The target is a STAS domain-containing protein from Betaproteobacteria.

Target sequence: MTGAIVVDGGAQAFAPQGELTIYTVTEIRDRLLEAMAMTDKIEIDLTGVTDIDTAGLQLMLLAKRKPGKEVRFTHHSAAVLRLVDMANVGLMLGDPLVISGGGTTPTGGN

Starting minibinder sequence: SPERAEFVIALLEIVIRFGGEEALKALLPLLEPEEREVVEEFLEAMKGKSAKEALAEKKDVIRERLN

All structures and binding changes described here are computational predictions, not experimental observations.

## Mutant 1: L27I

Binder L27, in helix 2, rests against target V25, R29, Q58, L59 and L62. L27I versus the starting design in predicted binding: a large advantage to the starting design, which remains the current lead.

Isoleucine reaches only target Q58 and L62, and binder A26 loses its backbone hydrogen bond to target R29. The two side chains are equal in size, so branching next to the backbone probably fits this site poorly.

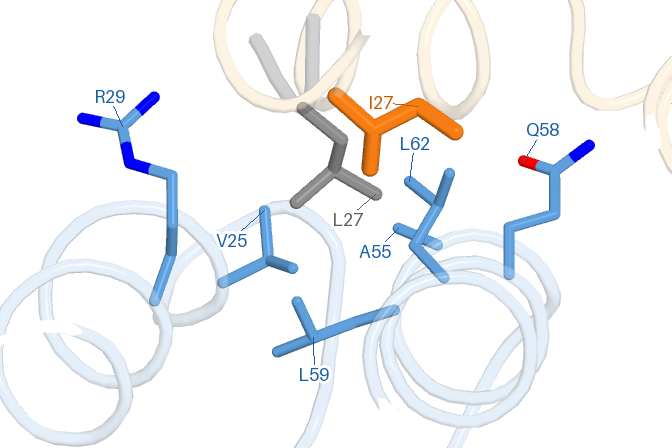
L27I with target V25, R29, Q58, L59 and L62; the old side chain is gray, the new one orange and the target residues blue. Throughout, dashed lines are the polar contacts of just the one model drawn; the description keeps to bonds found in a majority of the models.

## Mutant 2: L31K

Binder L31, in the loop after helix 2, touches target L62. The model estimates that L31K diminishes binding, and it is dropped.

Lysine keeps that contact and hydrogen-bonds to the backbone of target L62 and K64, while binder F7 loses target L62. The new bonds may not repay the cost of placing a charge beside a nonpolar patch.

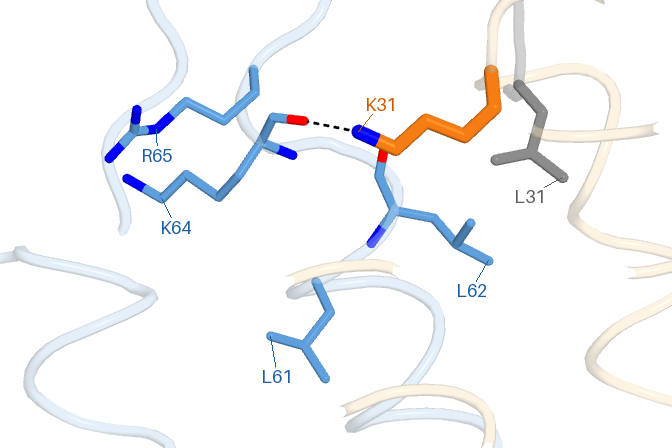
L31K beside target L61, L62, K64 and R65.

## Mutant 3: A26L

Binder A26, in helix 2, makes only a backbone hydrogen bond to target R29. The predicted effect of A26L on binding is positive, and this mutant becomes the current lead.

Leucine preserves the bond and reaches target T26. The extra packing plausibly helps in this background.

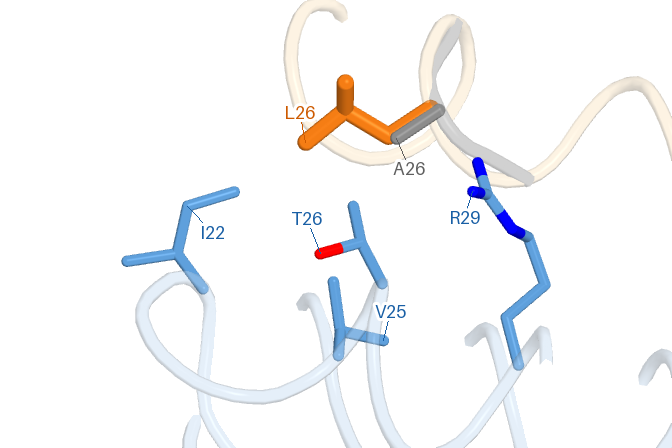
A26L with target I22, V25, T26 and R29.

## Mutant 4: F7L

Binder F7, in helix 1, lies against target L61, L62, R65 and M92. In the model, the F7L mutant seems to bind less strongly than the current lead, so F7 stays.

Leucine holds target L61 and R65 but misses L62 and M92. The broader ring is probably better at spanning this patch.

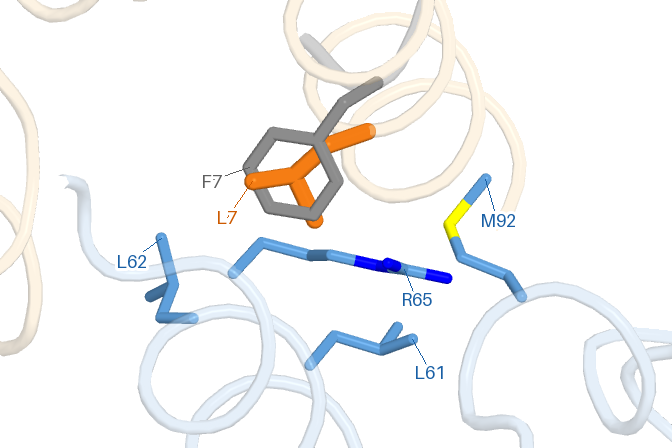
F7L with target L61, L62, R65 and M92.

## Mutant 5: L24P

Binder L24, in helix 2, only grazes target Q58. Computed target engagement with L24P: reduced relative to the current lead, which stands.

Proline makes fuller contact with target Q58, and binder I14 and L26 also gain contacts. However, proline lacks a backbone amide hydrogen, and strain in the helix may outweigh those gains.

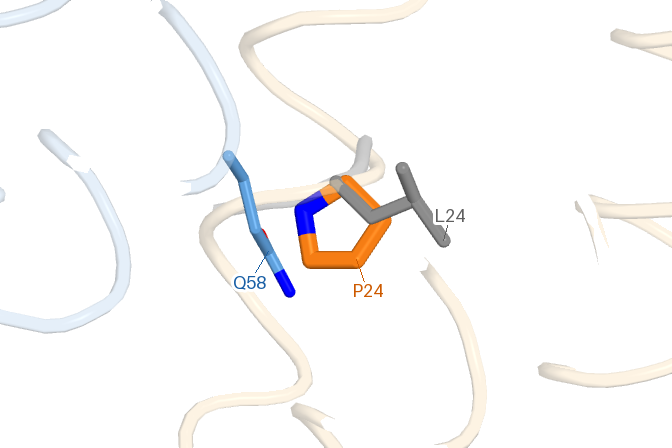
L24P next to target Q58.

## Mutant 6: L31F

Binder loop residue L31 leans on target L62. L31F versus the current lead in predicted binding: advantage to the mutant, so L31F is carried forward with A26L.

Phenylalanine touches the same partner. Binder L26 adds target I22 and V25, while binder L27 loses target R29. A larger nonpolar face may cover target L62 better or adjust how helix 2 sits.

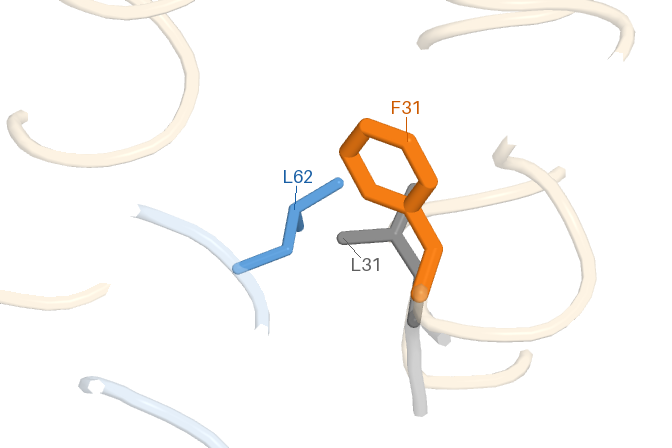
L31F next to target L62.

## Mutant 7: A23E/L26A/L30F

In binder helix 2, A23 touches target A55, L26 lies on target I22, V25 and T26, and L30 on target R29, L32, L33 and L62. The model estimates that A23E/L26A/L30F greatly diminishes binding, and none of it is kept.

Binder E23 adds target I22 but sits near the like-charged target D53. Binder A26 retains only its backbone bond, and F30 trades target L32 for M36, L59 and A63. Repulsion, lost packing and crowding could each contribute, and this mutant cannot separate them.

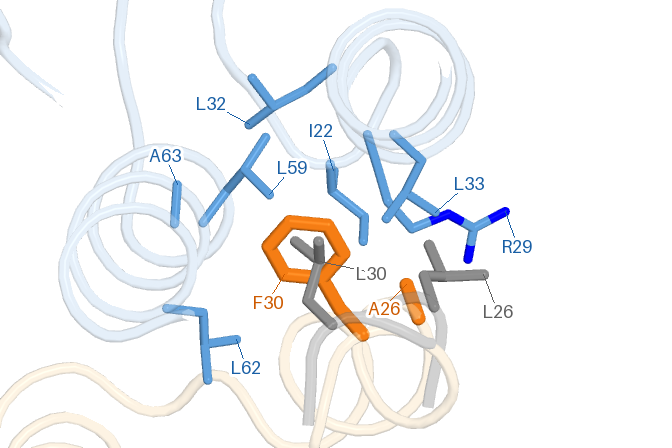
L30F and L26A with target I22, R29, L32, L33, L59, L62 and A63.

## Mutant 8: A10R

Binder A10, in helix 1, contacts target M92. The predicted effect of A10R on binding is neutral, and the current lead is unchanged.

Arginine still touches target M92. Binder I14 gains target V89, and binder G20 forms a backbone hydrogen bond to target Q58, apparently without net benefit.

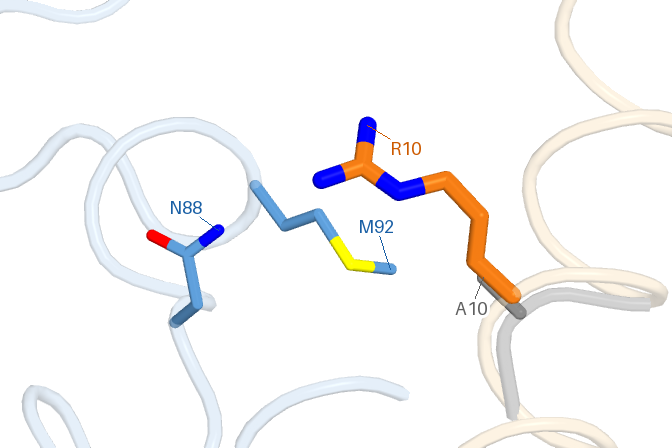
A10R with target N88 and M92.

## Mutant 9: E22V

Binder E22, in helix 2, just brushes target I22. The E22V mutant is expected to bind about as strongly as the current lead and is not adopted.

Valine is similarly marginal against target I22, which suggests that this position is too peripheral for a nonpolar group to help.

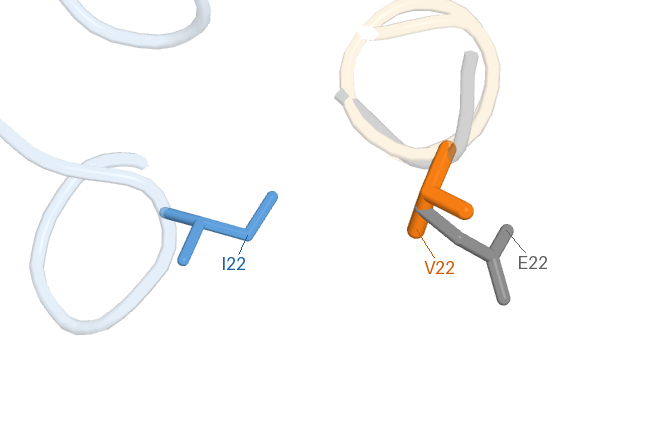
E22V near target I22.

## Mutant 10: L27A

In the current lead, binder L27 sits among target V25, Q58, L59 and L62. Computed target engagement with L27A: reduced, so leucine stays.

Alanine keeps only a faint contact with target L62, probably leaving a gap in the middle of the interface.

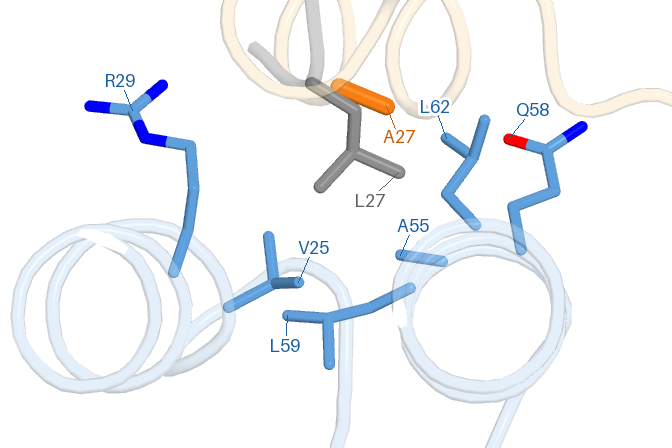
L27A with target V25, R29, Q58, L59 and L62.

## Mutant 11: F18Y

Binder F18, in helix 1, covers target T54, M86 and A87. F18Y versus the current lead in predicted binding: a tie, and F18 is retained.

Tyrosine preserves these contacts and hydrogen-bonds to the backbone of target M86. That bond may merely offset the cost of taking the hydroxyl out of water.

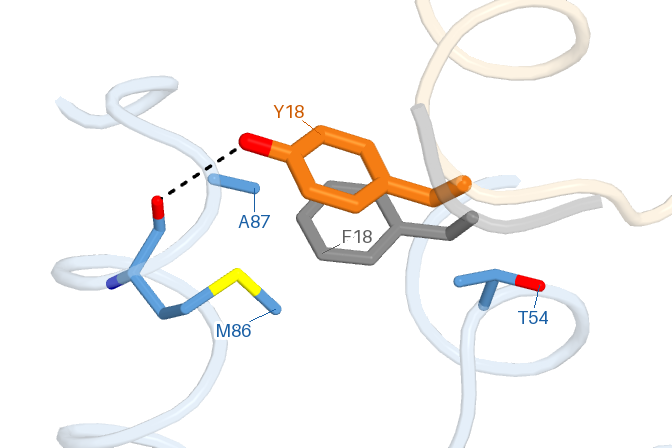
F18Y with target T54, M86 and A87.

## Mutant 12: A10R/L12F/E22R

Binder A10 touches target M92, binder L12 in the same helix has no stable partner on the target, and binder E22 skims target I22. The model estimates that A10R/L12F/E22R boosts binding, and all three replacements enter the current lead.

Binder R10 keeps target M92 and hydrogen-bonds to the backbone of target N88, while binder F12 and R22 make no lasting contact. Binder G20 bonds to target Q58, and binder L27 regains target R29. A10R alone ties, so the gain seems to need at least one of the other replacements, though the contacts do not show why.

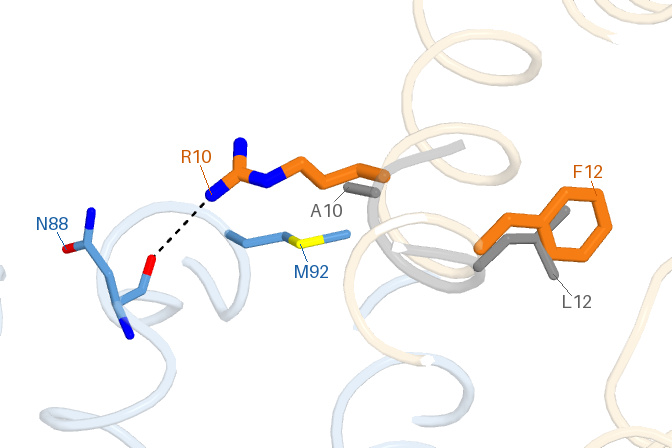
A10R and L12F with target N88 and M92.

## Mutant 13: V15L/F18Q/A51P

In binder helix 1, V15 grazes target Q58 and F18 covers target T54, M86 and A87. Binder A51, in helix 4, has no persistent target contact. The predicted effect of V15L/F18Q/A51P on binding is negative, and the set is discarded.

Binder Q18 touches target T54 and makes a backbone hydrogen bond to it, but loses target M86 and A87. The other replacements gain no contacts. Losing the ring is a likely cause, although it is not isolated.

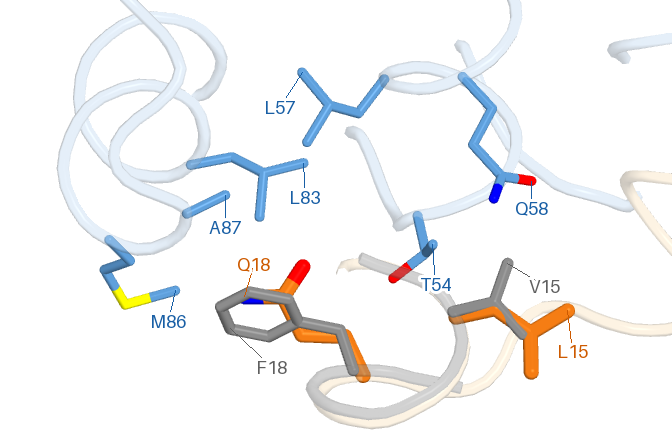
F18Q and V15L with target T54, Q58, M86 and A87.

## Mutant 14: E35H

Binder E35, in helix 3, forms a salt bridge with target R65. In the model, the E35H mutant seems to bind less strongly than the current lead, so E35 stays.

Histidine finds no stable partner, and the bridge from binder E32 to target K66 also disappears. A mostly neutral side chain probably cannot stand in for an acid along this basic edge.

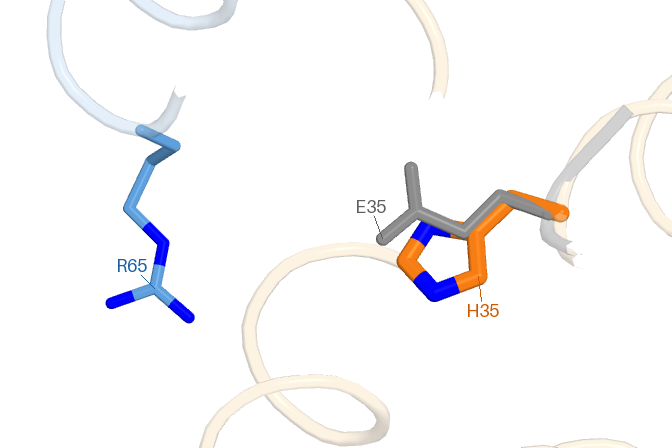
E35H near target R65.

## Mutant 15: L11S/L30I/F31M

Binder L11, in helix 1, touches target Q58 and L62. Binder L30 meets target R29, L32, L33 and L62, and binder F31 also rests on target L62. Computed target engagement with L11S/L30I/F31M: comparable to the current lead, which stands.

Serine hydrogen-bonds to target Q58 and R65, isoleucine loses only target L32, and methionine keeps target L62. New polar bonds may balance the lost packing, but the individual effects are unknown.

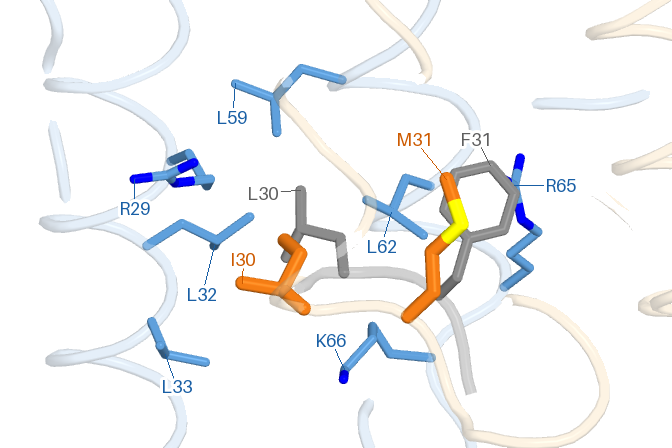
L30I and F31M with target R29, L32, L33, L62 and K66.

## Mutant 16: G20Q/A23K/L27F

Binder loop residue G20 makes a backbone hydrogen bond to target Q58. Binder A23 touches target A55, and binder L27 sits among target V25, R29, Q58, L59 and L62. G20Q/A23K/L27F versus the current lead in predicted binding: advantage to the lead, which is kept.

Glutamine touches target T54 and loses the bond, lysine shifts to target I22, and phenylalanine exchanges target R29 for A55. Each replacement adds bulk, so together they may disturb a close fit.

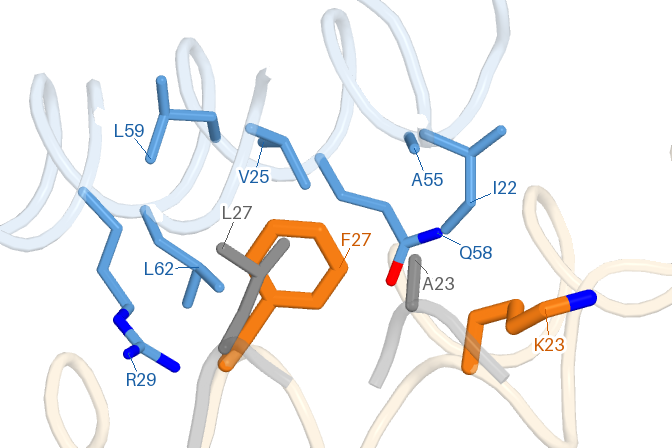
L27F and A23K with target I22, V25, R29, A55, Q58, L59 and L62.

## Mutant 17: L26A

Binder L26 now touches target I22 and T26, with a backbone hydrogen bond to target R29. The model estimates that L26A leaves binding about the same, and L26 remains.

Alanine keeps only the backbone bond. Set against mutant 3, this suggests that the value of leucine here depends on the surrounding sequence; the contacts do not explain how.

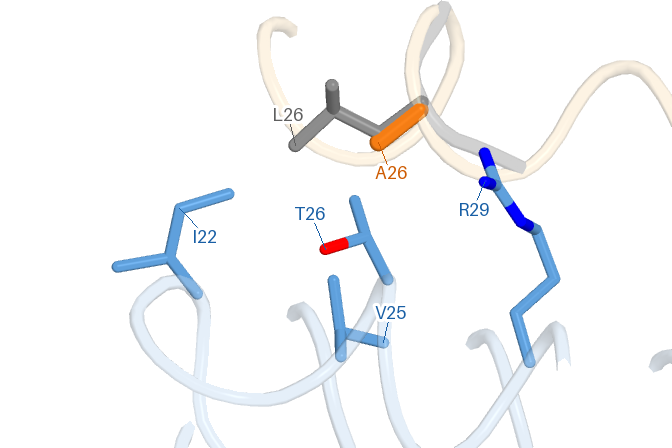
L26A with target I22, V25, T26 and R29.

## The final design and what the target favors

The best design overall is mutant 12, which carries A10R/L12F/E22R/A26L/L31F relative to the start. It is predicted to bind far better than the starting design, and its interface is modelled with confidence.

Final sequence: SPERAEFVIRLFEIVIRFGGERALKLLLPLFEPEEREVVEEFLEAMKGKSAKEALAEKKDVIRERLN

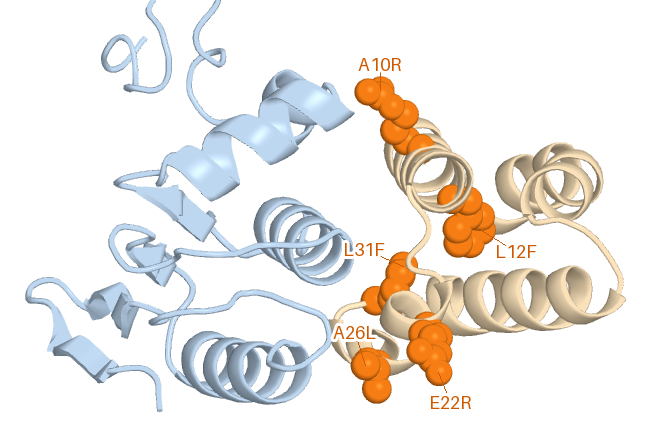
The final complex, with the target pale blue, the binder pale orange and the side chains that differ from the start as orange spheres.

The predictions favor nonpolar coverage of the patch around target L62. Binder position 27 does best as leucine, with both alanine and the beta-branched isoleucine falling short. Phenylalanine beats leucine at binder positions 7 and 31, and either phenylalanine or tyrosine suits position 18, against target T54, M86 and A87. Binder L11 and L30 complete the patch, though they and F31 tolerate one combined replacement. Binder L26 helps in one background and is dispensable in another.

Around the rim, the predictions favor acidic binder residues at 35 and probably 32, facing target R65 and K66, and they favor binder R10, F12 and R22 as a set. They disfavor lysine at binder position 31 and proline at 24. Combined replacements also suggest, less firmly, keeping binder positions 20 and 23 small and avoiding negative charge near target D53.